The target was the transcriptional regulator MraZ from Eubacteriales.

Target sequence: MYGEFEHTIDSKGRMNFPAKLREELGEHFYISKTIGESCLTVHTEQSWNDLRESLRGKPTKVRLPLERFLFGGACEAEPDKQGRIAIAPALRAYAGLTSEVVVVGMDDHAEIWDKAAYIAYTESVSAEDIAALAEEIGI

Starting binder sequence: SRIRPILIKIRVTTDILKVLIRQFIKAIEEGSSKRKIRKRARMTRRKIRQLRRLIRELIRALNQ

This is the structural model for those sequences.
Amino acid sequence: MYGEFEHTIDSKGRMNFPAKLREELGEHFYISKTIGESCLTVHTEQSWNDLRESLRGKPTKVRLPLERFLFGGACEAEPDKQGRIAIAPALRAYAGLTSEVVVVGMDDHAEIWDKAAYIAYTESVSAEDIAALAEEIGI
Amino acid sequence: SRIRPILIKIRVTTDILKVLIRQFIKAIEEGSSKRKIRKRARMTRRKIRQLRRLIRELIRALNQ
């Protein structure tokens, strides 16, 4: 999944989802809060199940807070015939979503950002910073 | 609100600064060339200046 797609959210919390990304996500995909970022993660069914499995058997004191954060507020997204999905109020509040949003393809998942927040993020990262980050991981 | 975008910028700048500082220290410990060490120092200094500007911007926004 790749690309940046600008969309709007209506007064009922519904948005048109990019058709290109829907083809890769399939008929059943999941939306959760993102660890470490003020955005939402859009998971394939496979990636969602992998996340569940990665937490299985972990110590209760770290696992339960993570499960409450990730699964307690999550929803299954079922696009309508127009390709619209409903985003729960708690998820919109977590990500600070206003009427203008950006959907970002992240290879194996997508993200949903408030547009102003996404611009603030990208404006804080220079090309020189990207080069340094690439070096950190050997690319 | 005006505060939230500023807070996002501060967090991102801080995360990147941590990486830049680690790379700067590593270059010194490995005995890298003076040119490479100076480059790492300039990148780190530039990011520190960015963080200072963002903190001033936040303080101004809080005083509104």
């Amino acid at each position: 999944m790749y690309g940046e797609f600008e969309h709007t959210i209506d007064s009922k919390g519904r948005m048109n989802f990019p058709a290109k990304l829907r083809e890769e996500l399939g008929e059943h995909f999941y939306i959760s809060k993102t660890i470490g970022e003020s955005c939402l993660t859009v998971h394939t069914e496979q990636s969602w199940n992998d996340l569940r499995e990665s937490l299985r058997g972990k110590p209760t004191k770290v696992r339960l807070p993570l499960e409450r954060f990730l699964f307690g507020g999550a929803c299954e997204a079922e696009p309508d015939k127009q390709g619209r999905i409903a985003i729960a109020p708690a998820l919109r509040a977590y990500a600070g979503l206003t009427s203008e949003v950006v959907v970002v393809g992240m290879d194996d998942h997508a993200e949903i950002w408030d547009k102003a927040a996404y611009i603030a993020y990208t404006e804080s990262v220079s090309a020189e910073d990207i080069a340094a980050l690439a070096e950190e991981i050997g690319i | 609100s005006r505060i939230r975008p500023i807070l996002i910028k501060i967090r991102v700048t801080t995360d990147i600064l941590k990486v830049l500082i680690r790379q700067f220290i590593k270059a010194i410990e490995e005995g890298s060339s003076k040119r490479k060490i100076r480059k790492r120092a300039r990148m780190t200094r530039r990011k520190i200046r960015q963080l200072r500007r963002l903190i001033r911007e936040l303080i101004r926004a809080l005083n509104q």

All structures and effects on binding described here were a model's informed guesses, and none was measured.

The first step put histidine in place of Lys36, a residue in the binder's second helix that only grazed the target's Glu135. The mutation was predicted to leave binding about the same and was not kept. His36 made no lasting contact, suggesting that the lysine had contributed little.

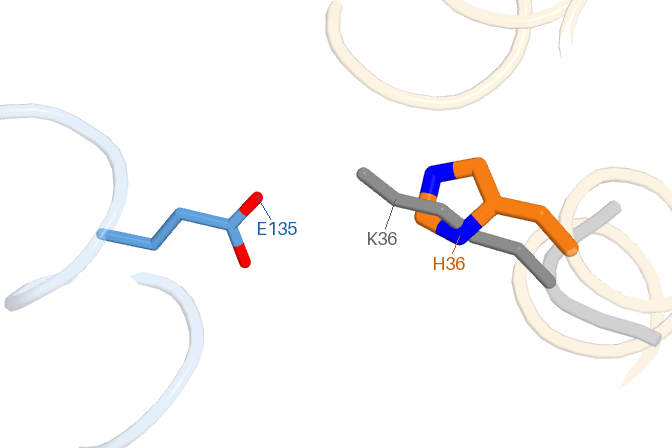
Histidine in place of Lys36 near the target's Glu135, with the old side chain gray, the new one orange and the target blue. These views use one predicted model apiece and draw its polar contacts as dashes; the text follows the consensus of the predictions, so the two can differ.

Next came histidine in place of Arg22, which reached from the binder's first helix to form a salt bridge with the target's Glu136. This was predicted to be harmless but no help, so arginine stayed. The shorter, mostly uncharged histidine only brushed Glu136, and the salt bridge thus appeared dispensable.

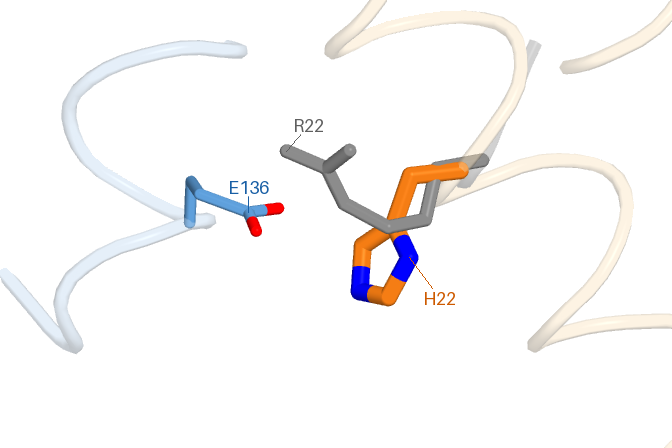
Histidine in place of Arg22, beside the target's Glu136.

One step combined glutamate in place of Arg4, arginine in place of Ile8 and arginine in place of Lys47. On the target, Arg4 had hydrogen-bonded to the backbone of Ser38 and Ala95, while Ile8 had rested against Ala117, Ala120 and Tyr121. Lys47 had bonded to the Ser124 backbone and paired with Asp129. The variant was a far poorer predicted binder and was discarded. It could not be placed reliably on the target. Reversing a charge at position 4 and forcing one onto a nonpolar patch at position 8 were both plausible causes, but the three effects could not be separated.

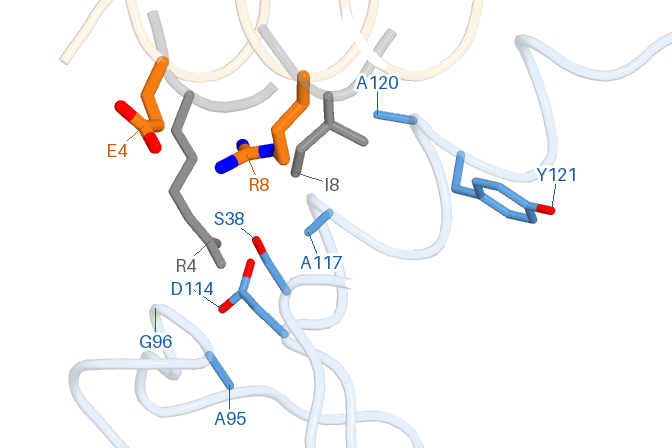
Glutamate in place of Arg4 and arginine in place of Ile8, with the target's Ser38, Ala95, Ala117, Ala120 and Tyr121.

Arginine was then tried in place of Lys36, the binder residue at the fringe of the target's Glu135. Predicted binding hardly changed, and lysine was retained. Arg36 touched the glutamate just as lightly. Together with the histidine result, this suggested a peripheral position where charge mattered little.

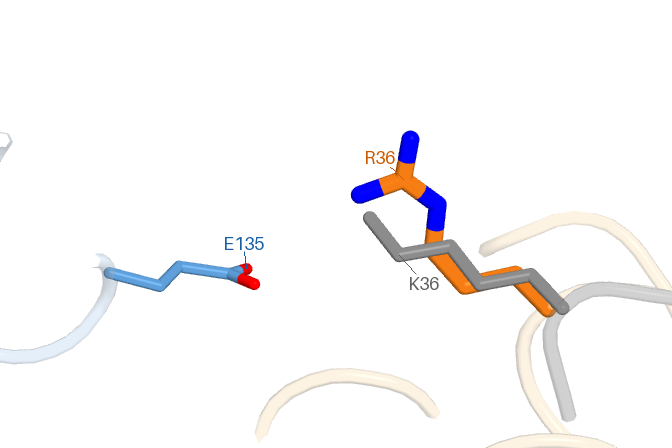
Arginine in place of Lys36, near the target's Glu135.

Glutamine in place of Lys47 tested, on its own, the second-helix residue that engaged the target's Ser124 backbone and Asp129. The mutation was predicted to diminish binding and was dropped. No dependable bound arrangement emerged. Glutamine can donate hydrogen bonds but cannot form a salt bridge, so the lysine's charge or reach probably mattered here.

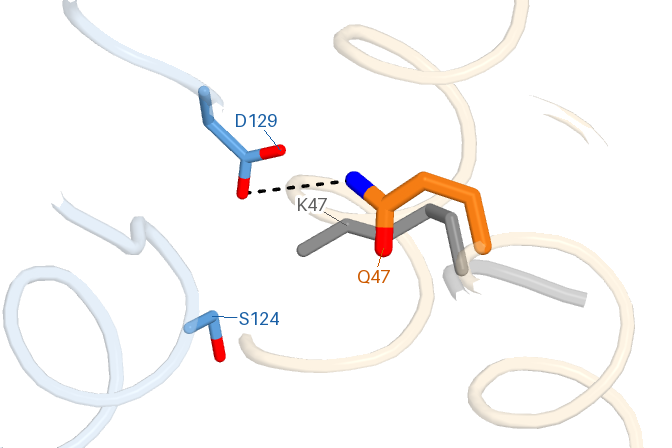
Glutamine in place of Lys47, with the target's Ser124 and Asp129.

The next step put glutamine in place of Val12, which lay in the first helix against the target's Tyr121 and Ser124. This variant was expected to be a much weaker binder, and valine stayed. Its position on the target was again uncertain. A longer, polar side chain was probably hard to accommodate where a compact hydrocarbon had met the aromatic ring.

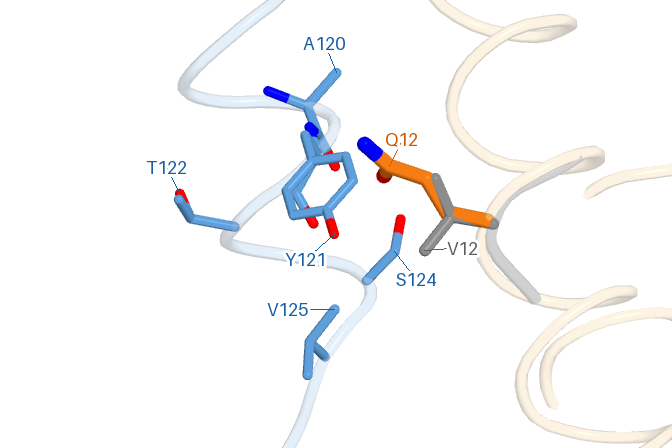
Glutamine in place of Val12, laid onto the earlier design's pose, with the target's Tyr121, Ser124 and neighboring residues.

In the second helix, histidine was introduced in place of Met43, which had leaned on the target's Glu128. The mutation was predicted to boost binding and entered the parent sequence, the best design so far. His43 kept the Glu128 contact and added a hydrogen bond to the target's Asp129. The binder's Lys47 now also packed against Asp129, and its Gln50 bonded to the target's Ser124 backbone. A compact ring able to donate a hydrogen bond seemed to suit this acidic surface better than methionine.

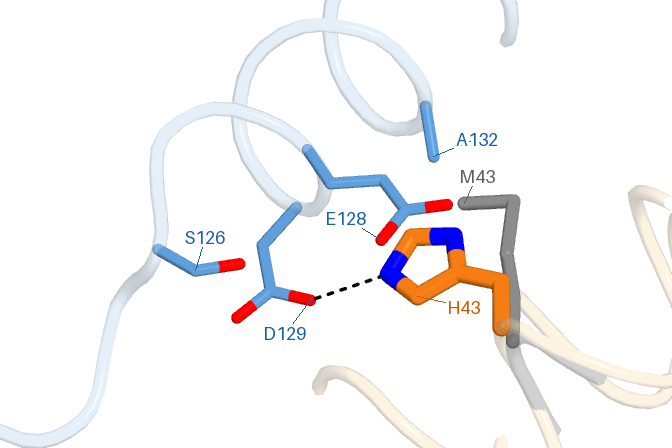
Histidine in place of Met43, with the target's Ser126, Glu128, Asp129 and Ala132.

Leucine in place of Pro5 altered a residue early in the first helix that scarcely reached the target's Ala120. The result was a better predicted binder and became the parent sequence. Leu5 settled against the target's Ala116 and Ala117, and the binder's Arg4 gained a hydrogen bond to the target's Tyr94 backbone. In exchange, the binder's Ile8 lost contact with Ala120, and its Lys9 lost a salt bridge to the target's Glu123. Covering the alanines with a larger nonpolar group probably outweighed these losses, although removing proline might also have steadied the helix.

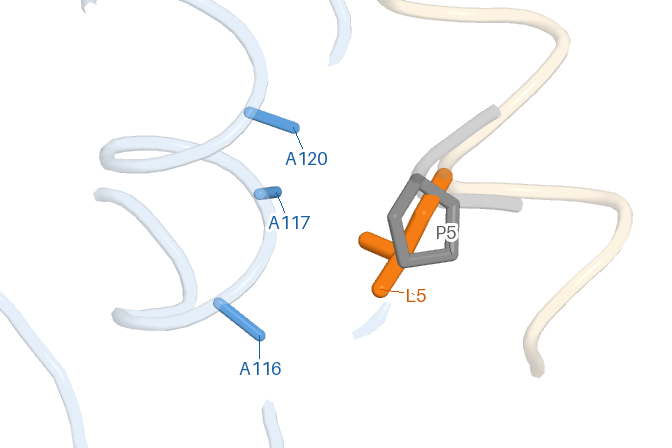
Leucine in place of Pro5, with the target's Ala116, Ala117 and Ala120.

The following step placed leucine in place of Gln23, a first-helix residue hydrogen-bonded to the target's Glu136 and Ala132 backbone. It was predicted to be neutral and was not adopted. Leu23 packed against Ala132, while the binder's Lys36 paired with the target's Glu135 and its Arg4 let go of Tyr94. The new contacts may have offset the lost hydrogen bonds.

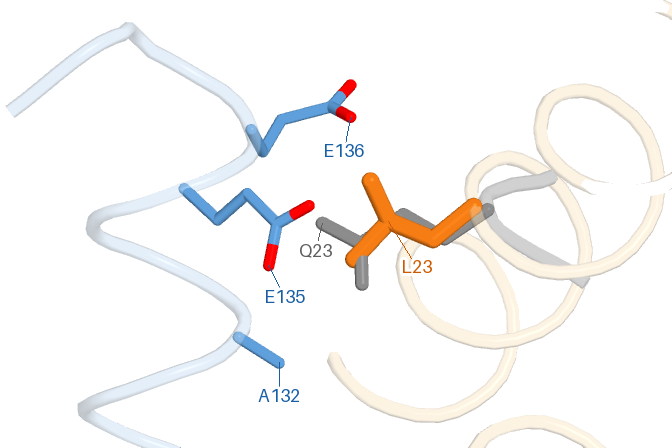
Leucine in place of Gln23, with the target's Ala132, Glu135 and Glu136.

Three first-helix mutations were then made together: glutamate in place of Lys9, tyrosine in place of Leu20 and histidine in place of Gln23. On the target, Lys9 had lain against Ala120, Leu20 had skimmed Asp129 and Ala132, and Gln23 had bonded to Ala132 and Glu136. The combination was predicted to be very harmful and was rejected. The binder adopted a different pose, in which Glu9 had no stable partner, Tyr20 met the target's Ala95 and Gly96, and His23 met its Thr98 and Asp114. An added negative charge or a bulky ring may have disfavored the original fit, but no single mutation could be blamed.

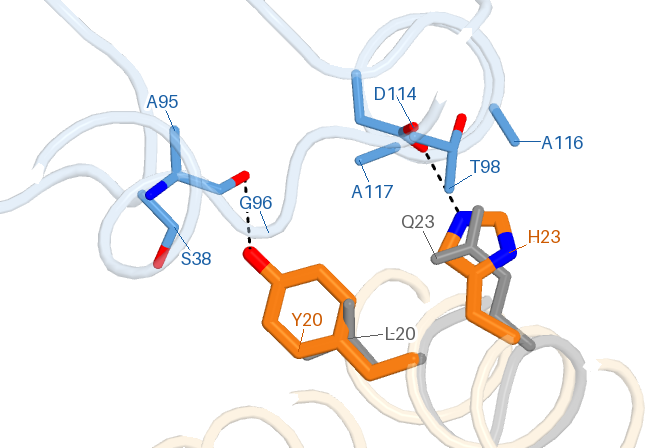
Tyrosine in place of Leu20 and histidine in place of Gln23, with the old binder laid onto the new pose near the target's Ala95, Gly96, Thr98 and Asp114.

Alanine in place of Leu5 shortened the side chain that covered the target's Ala116 and Ala117. The variant was expected to be a weaker binder, so leucine remained. Ala5, like the original proline, made only glancing contact with the target's Ala120. The binder's Ile8 and Lys9 recovered their earlier contacts, and its Arg4 traded the target's Tyr94 for Asp114, evidently without making up the loss. Since alanine also favors helices, leucine's advantage probably lay in its nonpolar bulk more than in the removal of proline.

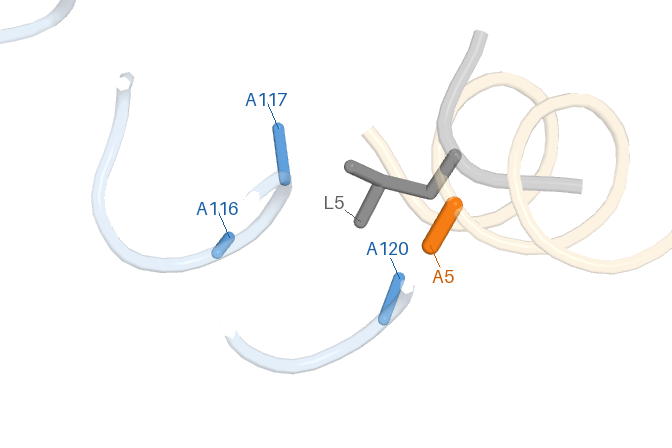
Alanine in place of Leu5, with the target's Ala116, Ala117 and Ala120.

Leucine in place of Arg40 changed a second-helix residue that formed a salt bridge with the target's Glu135. Binding was predicted to stay much the same, and the parent sequence stood. Leu40 had no persistent contact, but the binder's Lys36 took over the glutamate, which may have compensated.

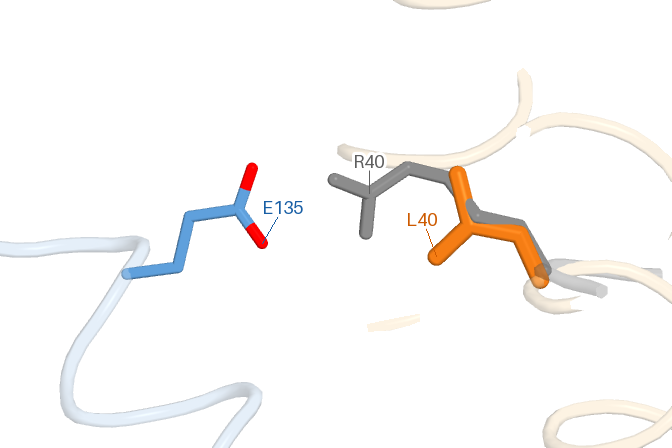
Leucine in place of Arg40, near the target's Glu135.

Another step combined valine in place of Thr13, arginine in place of Lys26 and alanine in place of Glu30, all in the first helix. Thr13 had just brushed the target's Ser124, and the other two had no regular partner. The set was predicted to be helpful, and all three were carried forward. Arg26 formed a salt bridge with the target's Glu136, Val13 remained marginal, and Ala30 stayed clear of the target. The binder's Arg4 lost its bond to Tyr94. The new ion pair and the removal of a negative charge could both have suited this acidic site, but neither was tested alone.

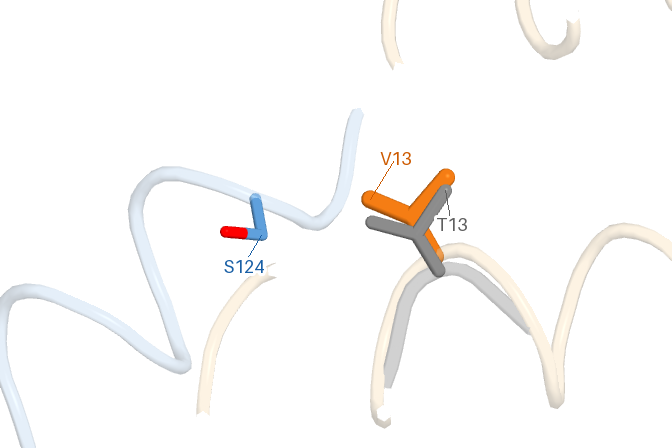
Valine in place of Thr13, beside the target's Ser124.

Valine was next tried in place of Leu20, which lightly touched the target's Asp129 and Ala132. The mutation was predicted to make little difference and was left out. Val20 retained only a faint contact with Ala132, so trimming this side chain apparently cost little.

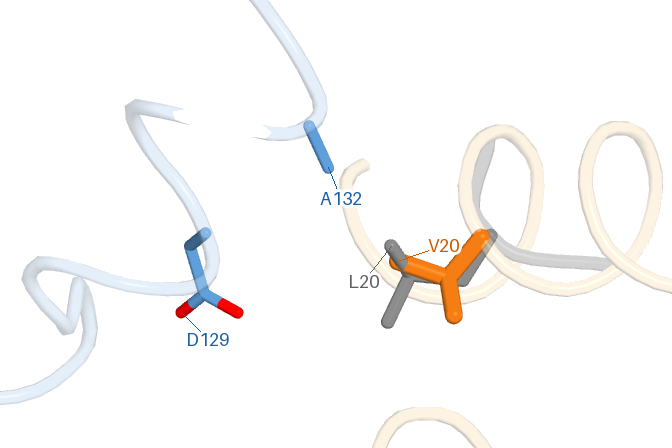
Valine in place of Leu20, with the target's Asp129 and Ala132.

Arginine in place of Lys39 concerned a second-helix residue with no consistent target contact. The variant was neither a better nor a poorer predicted binder, and lysine was kept. Arg39 reached just to the edge of the target's Glu135, presumably too loosely to matter.

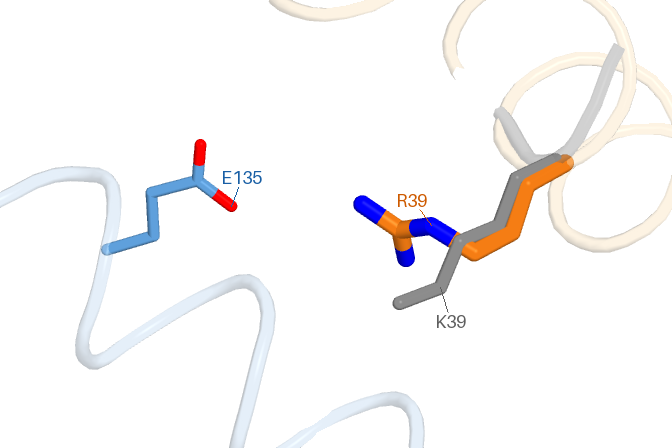
Arginine in place of Lys39, near the target's Glu135.

Farther along that helix, asparagine was put in place of Leu54, which likewise had no lasting contact with the target. This was predicted to boost binding and joined the parent sequence. Asn54 did not engage the target either, so the contacts offered no explanation.

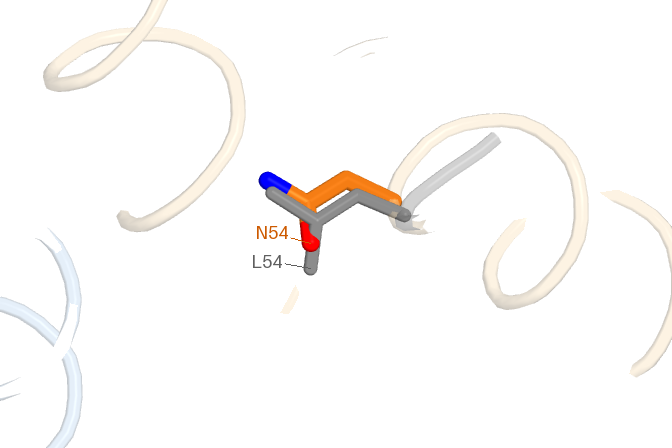
Asparagine in place of Leu54, with no target residue close enough to be drawn.

Tyrosine in place of His43 enlarged the ring that rested on the target's Glu128 and hydrogen-bonded to Asp129. The mutation was predicted to diminish binding, and histidine was retained. Yet Tyr43 preserved both interactions, added hydrogen bonds to the backbone of both residues and packed against the target's Ala132. The contacts did not account for the decline, though the larger ring may have fitted less comfortably.

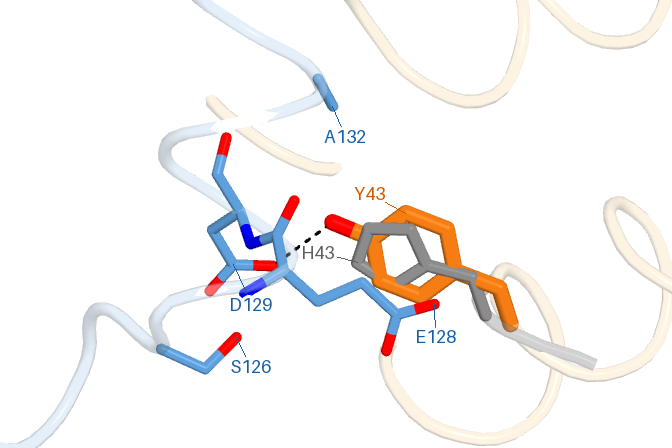
Tyrosine in place of His43, with the target's Ser126, Glu128, Asp129 and Ala132.

The best design overall carried Leu5, Val13, Arg26, Ala30, His43 and Asn54. It was expected to be a far stronger binder than the starting design, and its interface was modelled with confidence.

Final binder sequence: SRIRLILIKIRVVTDILKVLIRQFIRAIEAGSSKRKIRKRARHTRRKIRQLRRNIRELIRALNQ

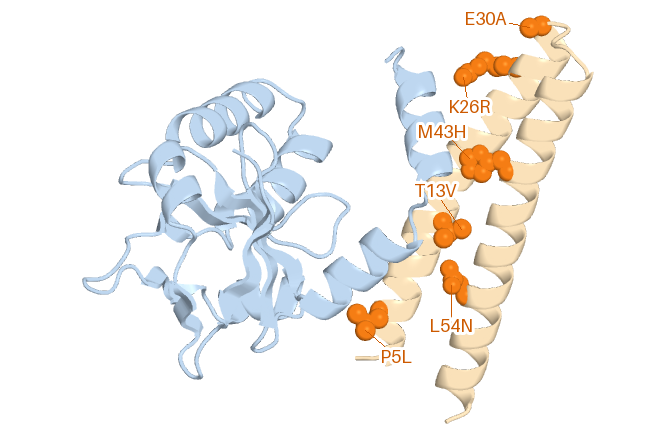
The final complex, with the target pale blue, the binder pale orange and the side chains that differ from the start shown as orange spheres.

The predictions favored a binder whose first helix laid nonpolar side chains along the target. Leucine at position 5 covered the target's Ala116 and Ala117, and a compact valine at position 12 met Tyr121 and Ser124. The binder's Ile8, Ile16 and Val19 extended this strip, and its Arg4 bonded to the target's backbone, although none of these four was tested alone. In the second helix, the predictions favored histidine at position 43 and a positively charged lysine at position 47, both directed at the target's Asp129. Basic residues also complemented the target's Glu135 and Glu136, but the salt bridges from binder positions 22 and 40 were individually expendable, and positions 20, 23, 36 and 39 tolerated the single mutations tried.

The predictions disfavored a small side chain at position 5, a longer polar one at 12, tyrosine at 43 and glutamine at 47. Both combinations that put glutamate in place of a basic residue also fared poorly, though other mutations may have been responsible. Asparagine at position 54 was favored for reasons the interface did not reveal, and additional contacts alone did not ensure stronger predicted binding.